A glutamate near the end of a helix, presenting a charged side chain beside a hydrophobic patch, is the most distinctive residue of this site on the target, an HTH marR-type domain-containing protein. Every structure here is predicted, and each verdict on binding is computed from those models rather than measured.

Target: MSESSCESVAGTLRALVALVRESERAMALRLGLNLTDYRALCALAESGPLTSGRLAEELGCTAATTTAITNRLELHGYVIRERSETDRRLVTLSASPEASQRILNLTFPLVSVLSEQLQALPADQISTVVAFLDVTQDLMRTHLQTLSSKDAT

Starting minibinder, 94 residues: SEIIDKLNKLFIEYIQKLWKKGAKVRLLSAFSIFQKFIKKFEKDGKIDIEELAEALRKYVKVVKERYPDSETKYTDKELEEILEDFLEKVKALQ

In silico complex, binder last:
Amino acid sequence: MSESSCESVAGTLRALVALVRESERAMALRLGLNLTDYRALCALAESGPLTSGRLAEELGCTAATTTAITNRLELHGYVIRERSETDRRLVTLSASPEASQRILNLTFPLVSVLSEQLQALPADQISTVVAFLDVTQDLMRTHLQTLSSKDAT
Amino acid sequence: SEIIDKLNKLFIEYIQKLWKKGAKVRLLSAFSIFQKFIKKFEKDGKIDIEELAEALRKYVKVVKERYPDSETKYTDKELEEILEDFLEKVKALQ
Repeated sequence: MSESSCESVAGTLRALVALVRESERAMALRLGLNLTDYRALCALAESGPLTSGRLAEELGCTAATTTAITNRLELHGYVIRERSETDRRLVTLSASPEASQRILNLTFPLVSVLSEQLQALPADQISTVVAFLDVTQDLMRTHLQTLSSKDAT
Repeated sequence: SEIIDKLNKLFIEYIQKLWKKGAKVRLLSAFSIFQKFIKKFEKDGKIDIEELAEALRKYVKVVKERYPDSETKYTDKELEEILEDFLEKVKALQ
């Protein structure tokens, strides 16, 4: 693979990431949310219930900031609090079915078109794309760890 | 349509119940599977309940194999009960 091809891939990935960021802002606006509140809602809507502490960790926010976020989301009717059946002290936060449906309605048209385009490719080409994306995710995870945790001595 | 909105809401609630048991399903991937049945419903006015059940059992099996039991708090029986409750609601709605 030539250096020109590698640079083209890197440039394409950067442009895609920028579009994802713009899409998040547009989605937040459609839901009547600021970007931080939208990101919290998405974490709950895609990954399922989280404790307030796990949500704070996911967002990189303080406990106080996370409480303010979840209070606003609850007032919008976007978040439900539920007490654990096995540990009454444990409260989890989840996206309401209505919020999840709104998010899916906004996102699924793109996912559907992308899925159709990928299914039109030969299986070996799909496998190559998946392998590349898997490696890229792992490299990005490692890089994030370098920025966050390995800075300590 | 209103019926499709209700079907999608039932599916989201099904996924949320799986999450409460600790199943590591992802909403968008699971929703993509269900939308194939919604497209057939739009065309034919029916959802084949047995075909839907098999597709969802297969998906949950794949998820379980990718994330082997590591302290999940669910049994196969519990996930099947949640699935059967969902399927009854879908059947009643169509």

That glutamate is the target's Glu46, and the start of the binder's second helix rests against it. This helix continues across the target's hydrophobic Leu104, Phe108 and Val111, while the binder's first helix runs along the target's Pro97, Ser100 and Gln101. Each design is made from, and compared with, the best so far, called the reference.

## Design 1: N8Y+L27S

N8Y+L27S is predicted to weaken binding sharply. Leu27, at the start of the binder's second helix, lies against the target's Glu46 and Leu104. Serine hydrogen-bonds to the target backbone at Ala45 and Glu46 but no longer reaches Leu104, which Tyr8 on the binder's first helix now touches. The new bonds seem a poor substitute for buried leucine, although the tyrosine may share the blame.

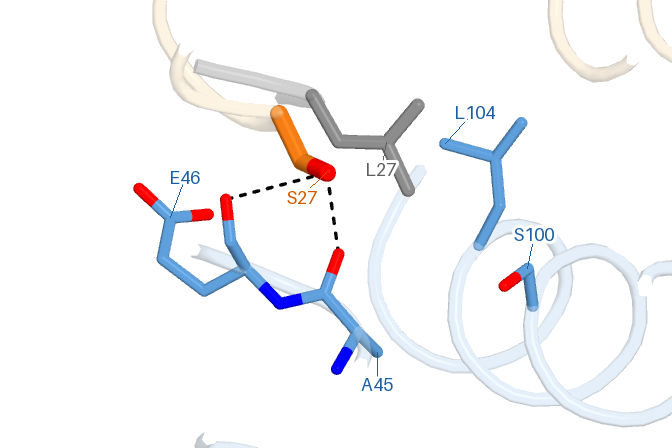
L27S, with the old side chain in gray, the new one in orange, and target residues Ala45, Glu46, Ser100 and Leu104 in blue. Dashes in these pictures mark polar contacts in a single prediction; only those that persist from model to model count as bonds in the text.

## Design 2: N8S+W19Y

N8S+W19Y is predicted to diminish binding. On the binder's first helix, Trp19 covers the target from Ala45 to Pro49. Tyrosine still covers Ser47 to Pro49, but meets Ala45 and Glu46 through hydrogen bonds to their backbone. Binder position 8 loses only a glancing touch on the target's Gln101. These contacts do not clearly explain the decline.

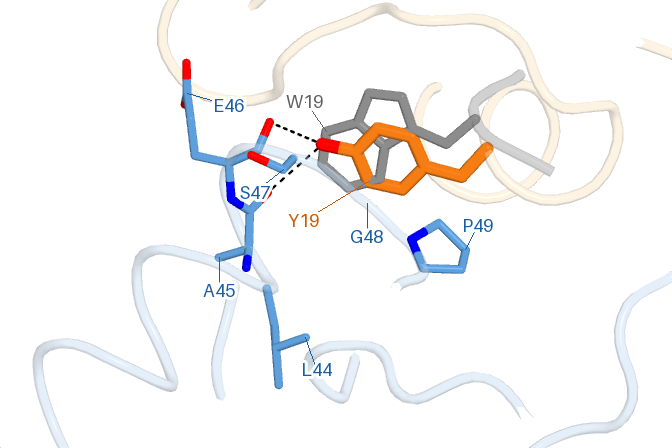
W19Y beside the target stretch from Leu44 to Pro49.

## Design 3: I12W

The single change I12W is predicted to weaken binding. Ile12, midway along the binder's first helix, nestles among the target's Pro97, Ser100, Gln101 and Leu104. Tryptophan retains only Pro97 and Ser100, and the salt bridge from binder Lys20 to target Glu82 disappears. The large ring probably cannot settle where the compact, branched side chain fits.

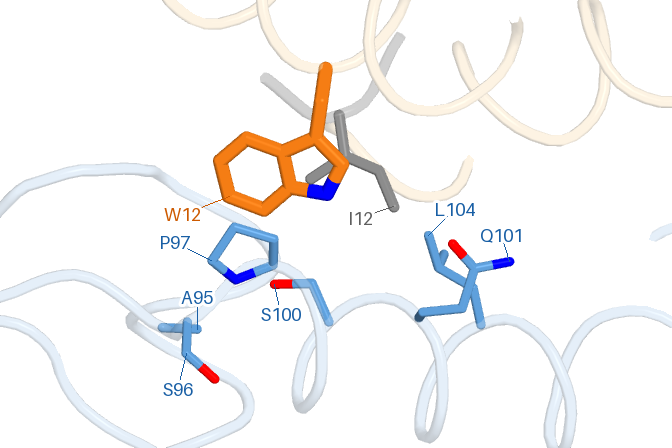
I12W with target residues Pro97, Ser100, Gln101 and Leu104.

## Design 4: Q16E+F31R

Together, Q16E+F31R are predicted to diminish binding greatly. In the reference, binder Gln16 hydrogen-bonds to the backbone of target Ala95, and binder Phe31 lies on the target's Leu104 and Phe108. The variant cannot be placed reliably, so its contacts are unknown. Either change could hurt: glutamate lacks glutamine's hydrogen-bond donor, and arginine brings charge to a hydrophobic patch.

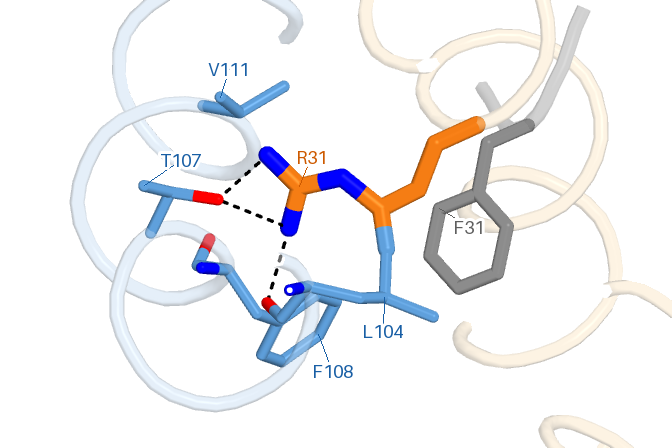
F31R with target residues Leu104, Thr107, Phe108 and Val111.

## Design 5: I12H

I12H is predicted to weaken binding. Histidine at binder position 12 touches only the target's Pro97, giving up Ser100, Gln101 and Leu104. As with tryptophan, a flat ring appears to match this surface less well than isoleucine does.

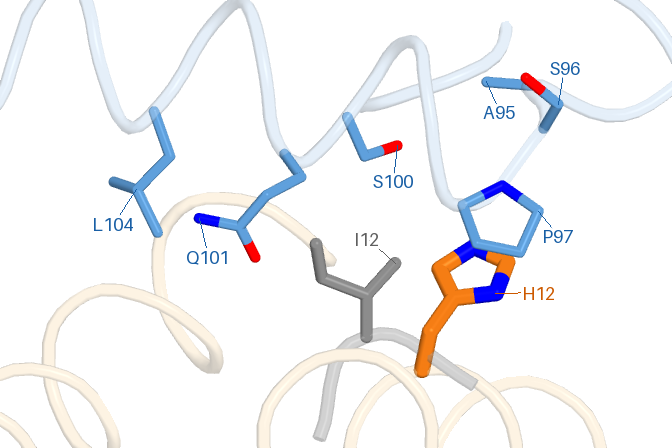
I12H among target residues Pro97, Ser100, Gln101 and Leu104.

## Design 6: Q16Y+F31L

The pair Q16Y+F31L is predicted to diminish binding. The binder's Tyr16 leans on target Pro97 but forfeits the hydrogen bond to Ala95, while its Leu31 keeps target Leu104 and loses Phe108. The backbone bond from binder Leu28 to target Glu46 also goes. Any of these losses could matter, and the starting sequence remains the reference.

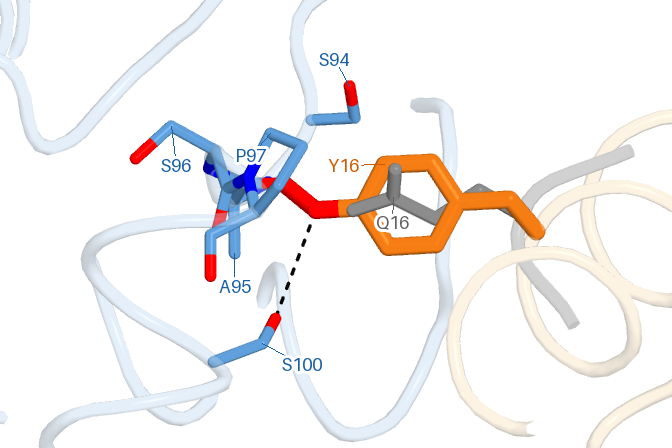
Q16Y near target residues Ala95, Ser96 and Pro97.

## Design 7: L28S+K73D

L28S+K73D is predicted to strengthen binding. Early in the binder's second helix, Leu28 touches target Val111 and bonds through its backbone to target Glu46. Serine gives up Val111, keeps the backbone bond and adds another to Glu46 from its hydroxyl, a natural partner for a carboxylate. Binder loop position 73 has no lasting target contact before or after, so serine is the likelier cause, though it is not tested alone. Both changes enter the reference.

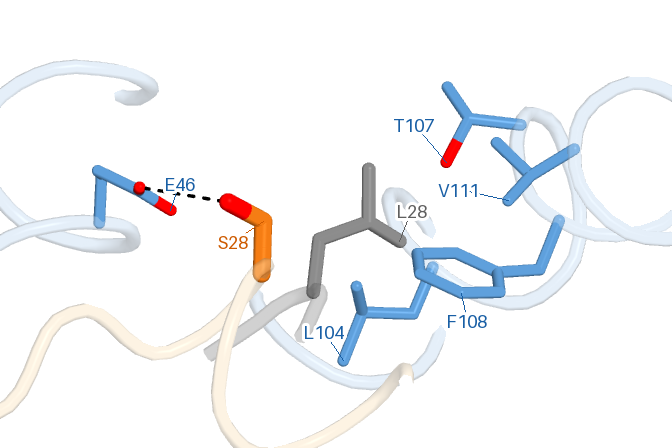
L28S with target residues Glu46, Leu104, Phe108 and Val111.

## Design 8: R26L+L27N

R26L+L27N is predicted to weaken binding severely. The binder's loop residue Arg26 only grazes the target in this reference, whereas its Leu27 contacts the target's Ala45, Glu46 and Leu104. No dependable model of the new complex emerges. The result echoes L27S, suggesting that a polar side chain suits position 27 poorly.

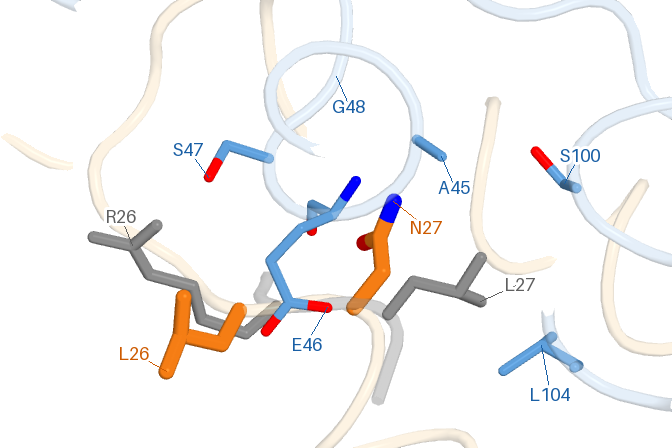
R26L+L27N, superimposed on the earlier design's pose, near target residues Ala45, Glu46, Ser47 and Leu104.

## Design 9: K9L

On its own, K9L is predicted to boost binding. Lys9 on the binder's first helix forms a salt bridge with target Glu98; leucine instead settles against the target's Pro97 and Gln101. Exposed salt bridges often contribute little because water competes for both charges, so covering the proline ring is plausibly the better bargain. Leu9 is carried forward.

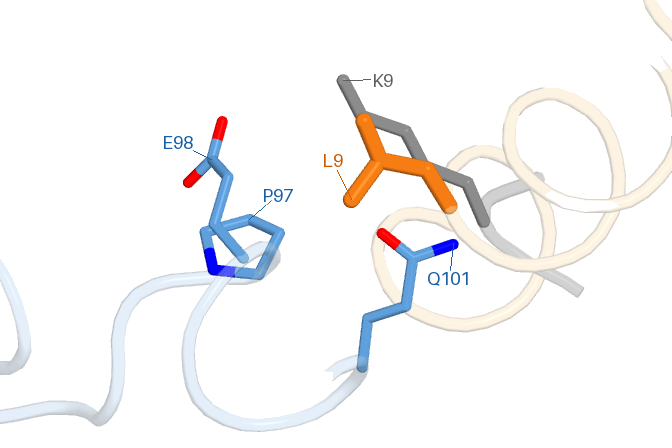
K9L beside target residues Pro97, Glu98 and Gln101.

## Design 10: L27E+S28P

L27E+S28P is predicted to diminish binding drastically. In the reference, both binder residues hydrogen-bond to target Glu46; the variant's placement is too uncertain to read. Glutamate would bring a like charge next to Glu46, and proline has neither the backbone NH nor the hydroxyl that serine offers it.

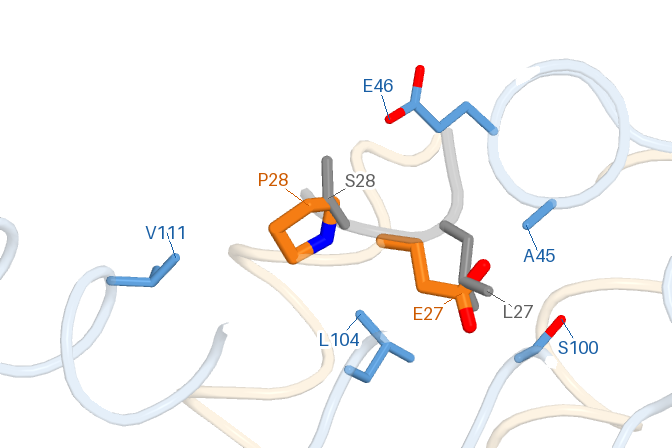
L27E+S28P with target residues Ala45, Glu46, Leu104 and Val111.

## Design 11: D5S+L9M

With D5S+L9M, predicted binding stays about the same. Binder position 5 bonds to target Gln101 through its backbone, which serine does as well. The binder's Met9 preserves the contacts with target Pro97 and Gln101 and adds Glu98, suggesting that another nonpolar chain can do leucine's job. Neither change is kept.

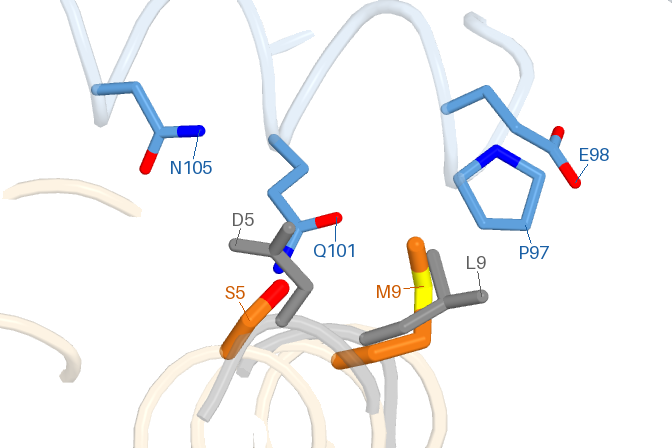
D5S+L9M near target residues Pro97, Glu98, Gln101 and Asn105.

## Design 12: L27K+F31M

L27K+F31M is predicted to weaken binding greatly. The binder's Leu27 and Phe31 both rest on target Leu104, and replacing them leaves no trustworthy bound arrangement. Lysine puts a charge in a nonpolar contact, while methionine removes the ring facing target Phe108. Every polar or charged replacement for Leu27 has accompanied a large decline, though always alongside a second change.

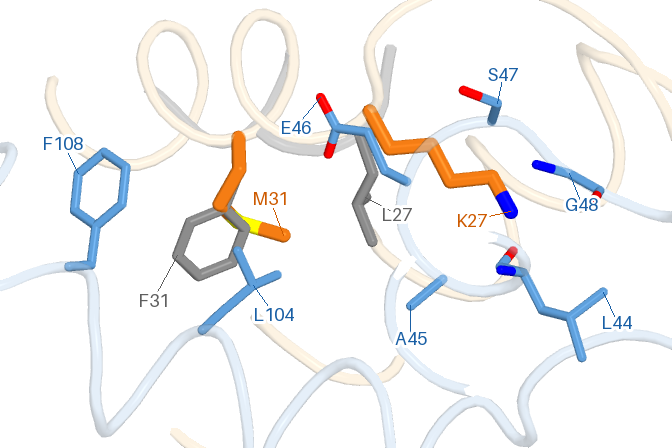
L27K+F31M, overlaid on the earlier design's pose, with target residues Glu46, Leu104 and Phe108.

## Design 13: I12L+E13M

The combination I12L+E13M is predicted to diminish binding sharply. In the reference, binder Ile12 spans the target helix from Pro97 to Leu104, and neighboring Glu13 also touches Pro97. The variant yields no reliable contacts to explain so large an effect. Isoleucine's branching may matter, but so may the loss of Glu13.

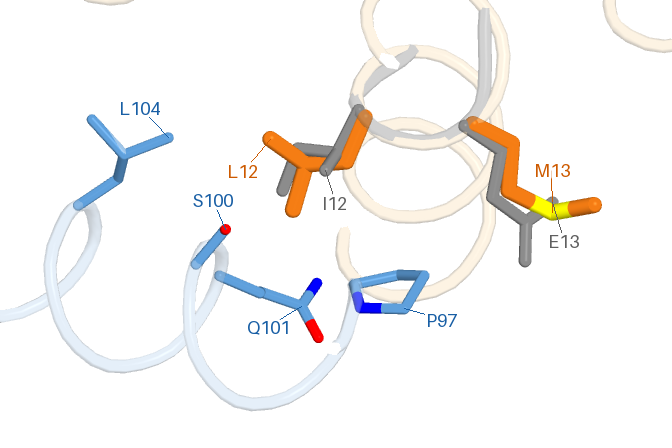
I12L+E13M, placed on the earlier design's pose, with target residues Pro97, Ser100, Gln101 and Leu104.

## Design 14: S28Q+F31W

S28Q+F31W is predicted to weaken binding. The binder's Gln28 keeps the backbone bond to target Glu46 but loses the side-chain bond, perhaps because it is too long. Its Trp31 still touches the target's Leu104 and Phe108, although the extra bulk could carry a cost too.

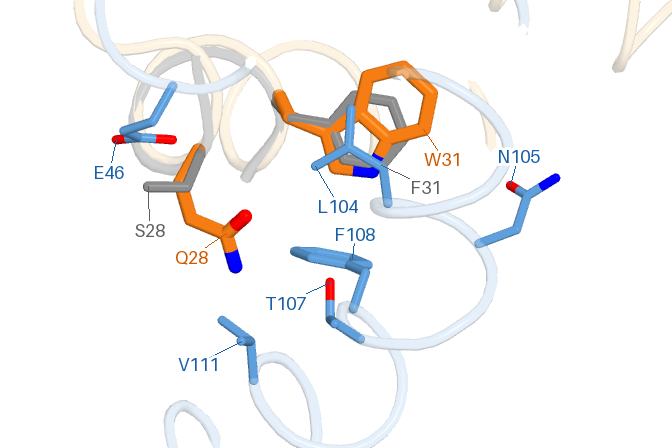
S28Q+F31W with target residues Glu46, Leu104, Phe108 and Val111.

## Design 15: K20R+S28N

K20R+S28N is predicted to leave binding essentially unchanged. Arginine at binder position 20 maintains the salt bridge to target Glu82. The binder's Asn28 loses the backbone bond to target Glu46 but lies against it and keeps a side-chain bond, consistent with a short polar residue suiting this spot. The reference stands.

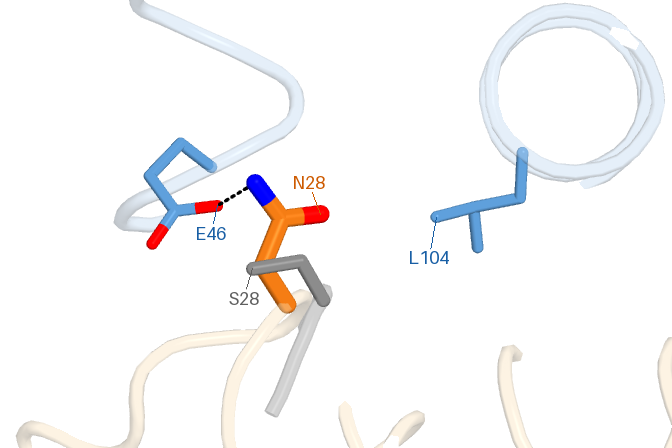
S28N beside target residues Glu46 and Leu104.

## Design 16: W19Q+R26K

W19Q+R26K is predicted to strengthen binding. The binder's Gln19 exchanges tryptophan's broad coverage for a hydrogen bond to the backbone of target Glu46, while still touching Gly48. Its Lys26 stays against Glu46 but trades arginine's salt bridge for a hydrogen bond to target Ser47.

Nearby, binder Lys20 gains contact with target Pro49, binder Lys21 pairs with target Glu85, and binder Leu27 reaches target Ala45. The slimmer side chains may let this region seat more closely, though neither change can be credited alone. Both are kept.

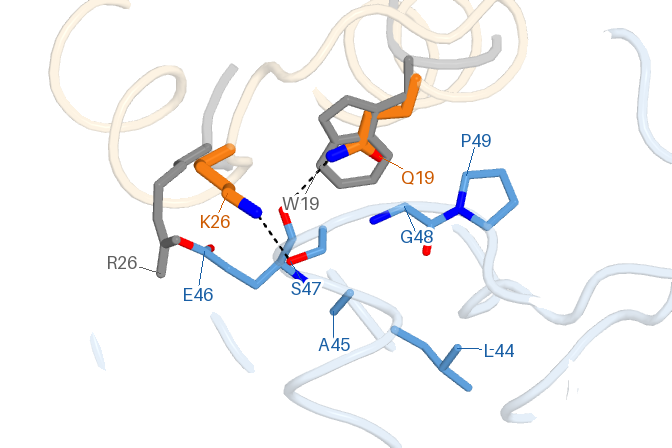
W19Q+R26K along target residues Leu44 to Pro49.

## The resulting binder

The best design overall carries K9L+W19Q+R26K+L28S+K73D, which together are predicted to boost binding greatly over the start.

Final sequence: SEIIDKLNLLFIEYIQKLQKKGAKVKLSSAFSIFQKFIKKFEKDGKIDIEELAEALRKYVKVVKERYPDSETDYTDKELEEILEDFLEKVKALQ

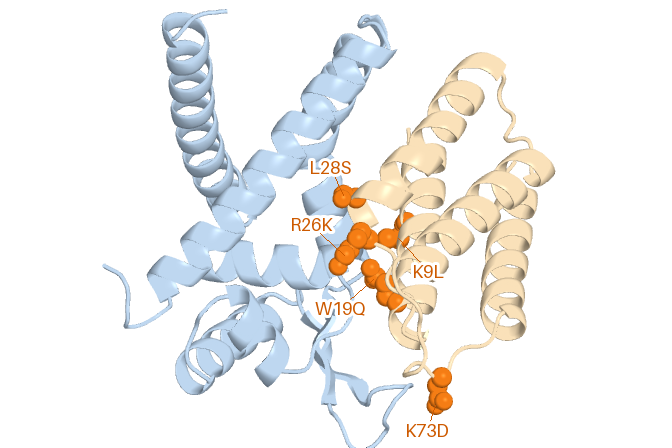
The whole final complex, with the target in pale blue, the binder in pale orange and side chains that differ from the start as orange spheres.

The predictions favor a well-fitted hydrophobic center. On the binder, that means leucine or perhaps methionine at position 9 and isoleucine at 12, facing the target's Pro97 and Gln101. It also means Leu27 against target Leu104, and Phe31 spanning target Leu104 and Phe108.

Around this center, they favor polar partners of suitable length. Target Glu46 is well served by a short hydrogen-bond donor at binder position 28, serine or possibly asparagine, with the binder's Gln19 and Lys26 alongside as a pair. Binder Gln16 bonds to the backbone of target Ala95, and positive side chains at binder positions 20, 21 and 39 meet the target's Glu82, Glu85 and Glu116.

The models argue most directly against tryptophan or histidine at binder position 12. With less certainty, since the changes come in pairs, they also disfavor polar or charged residues at 27, proline or glutamine at 28, leucine at 12 with methionine at 13, and replacing Gln16 or Phe31.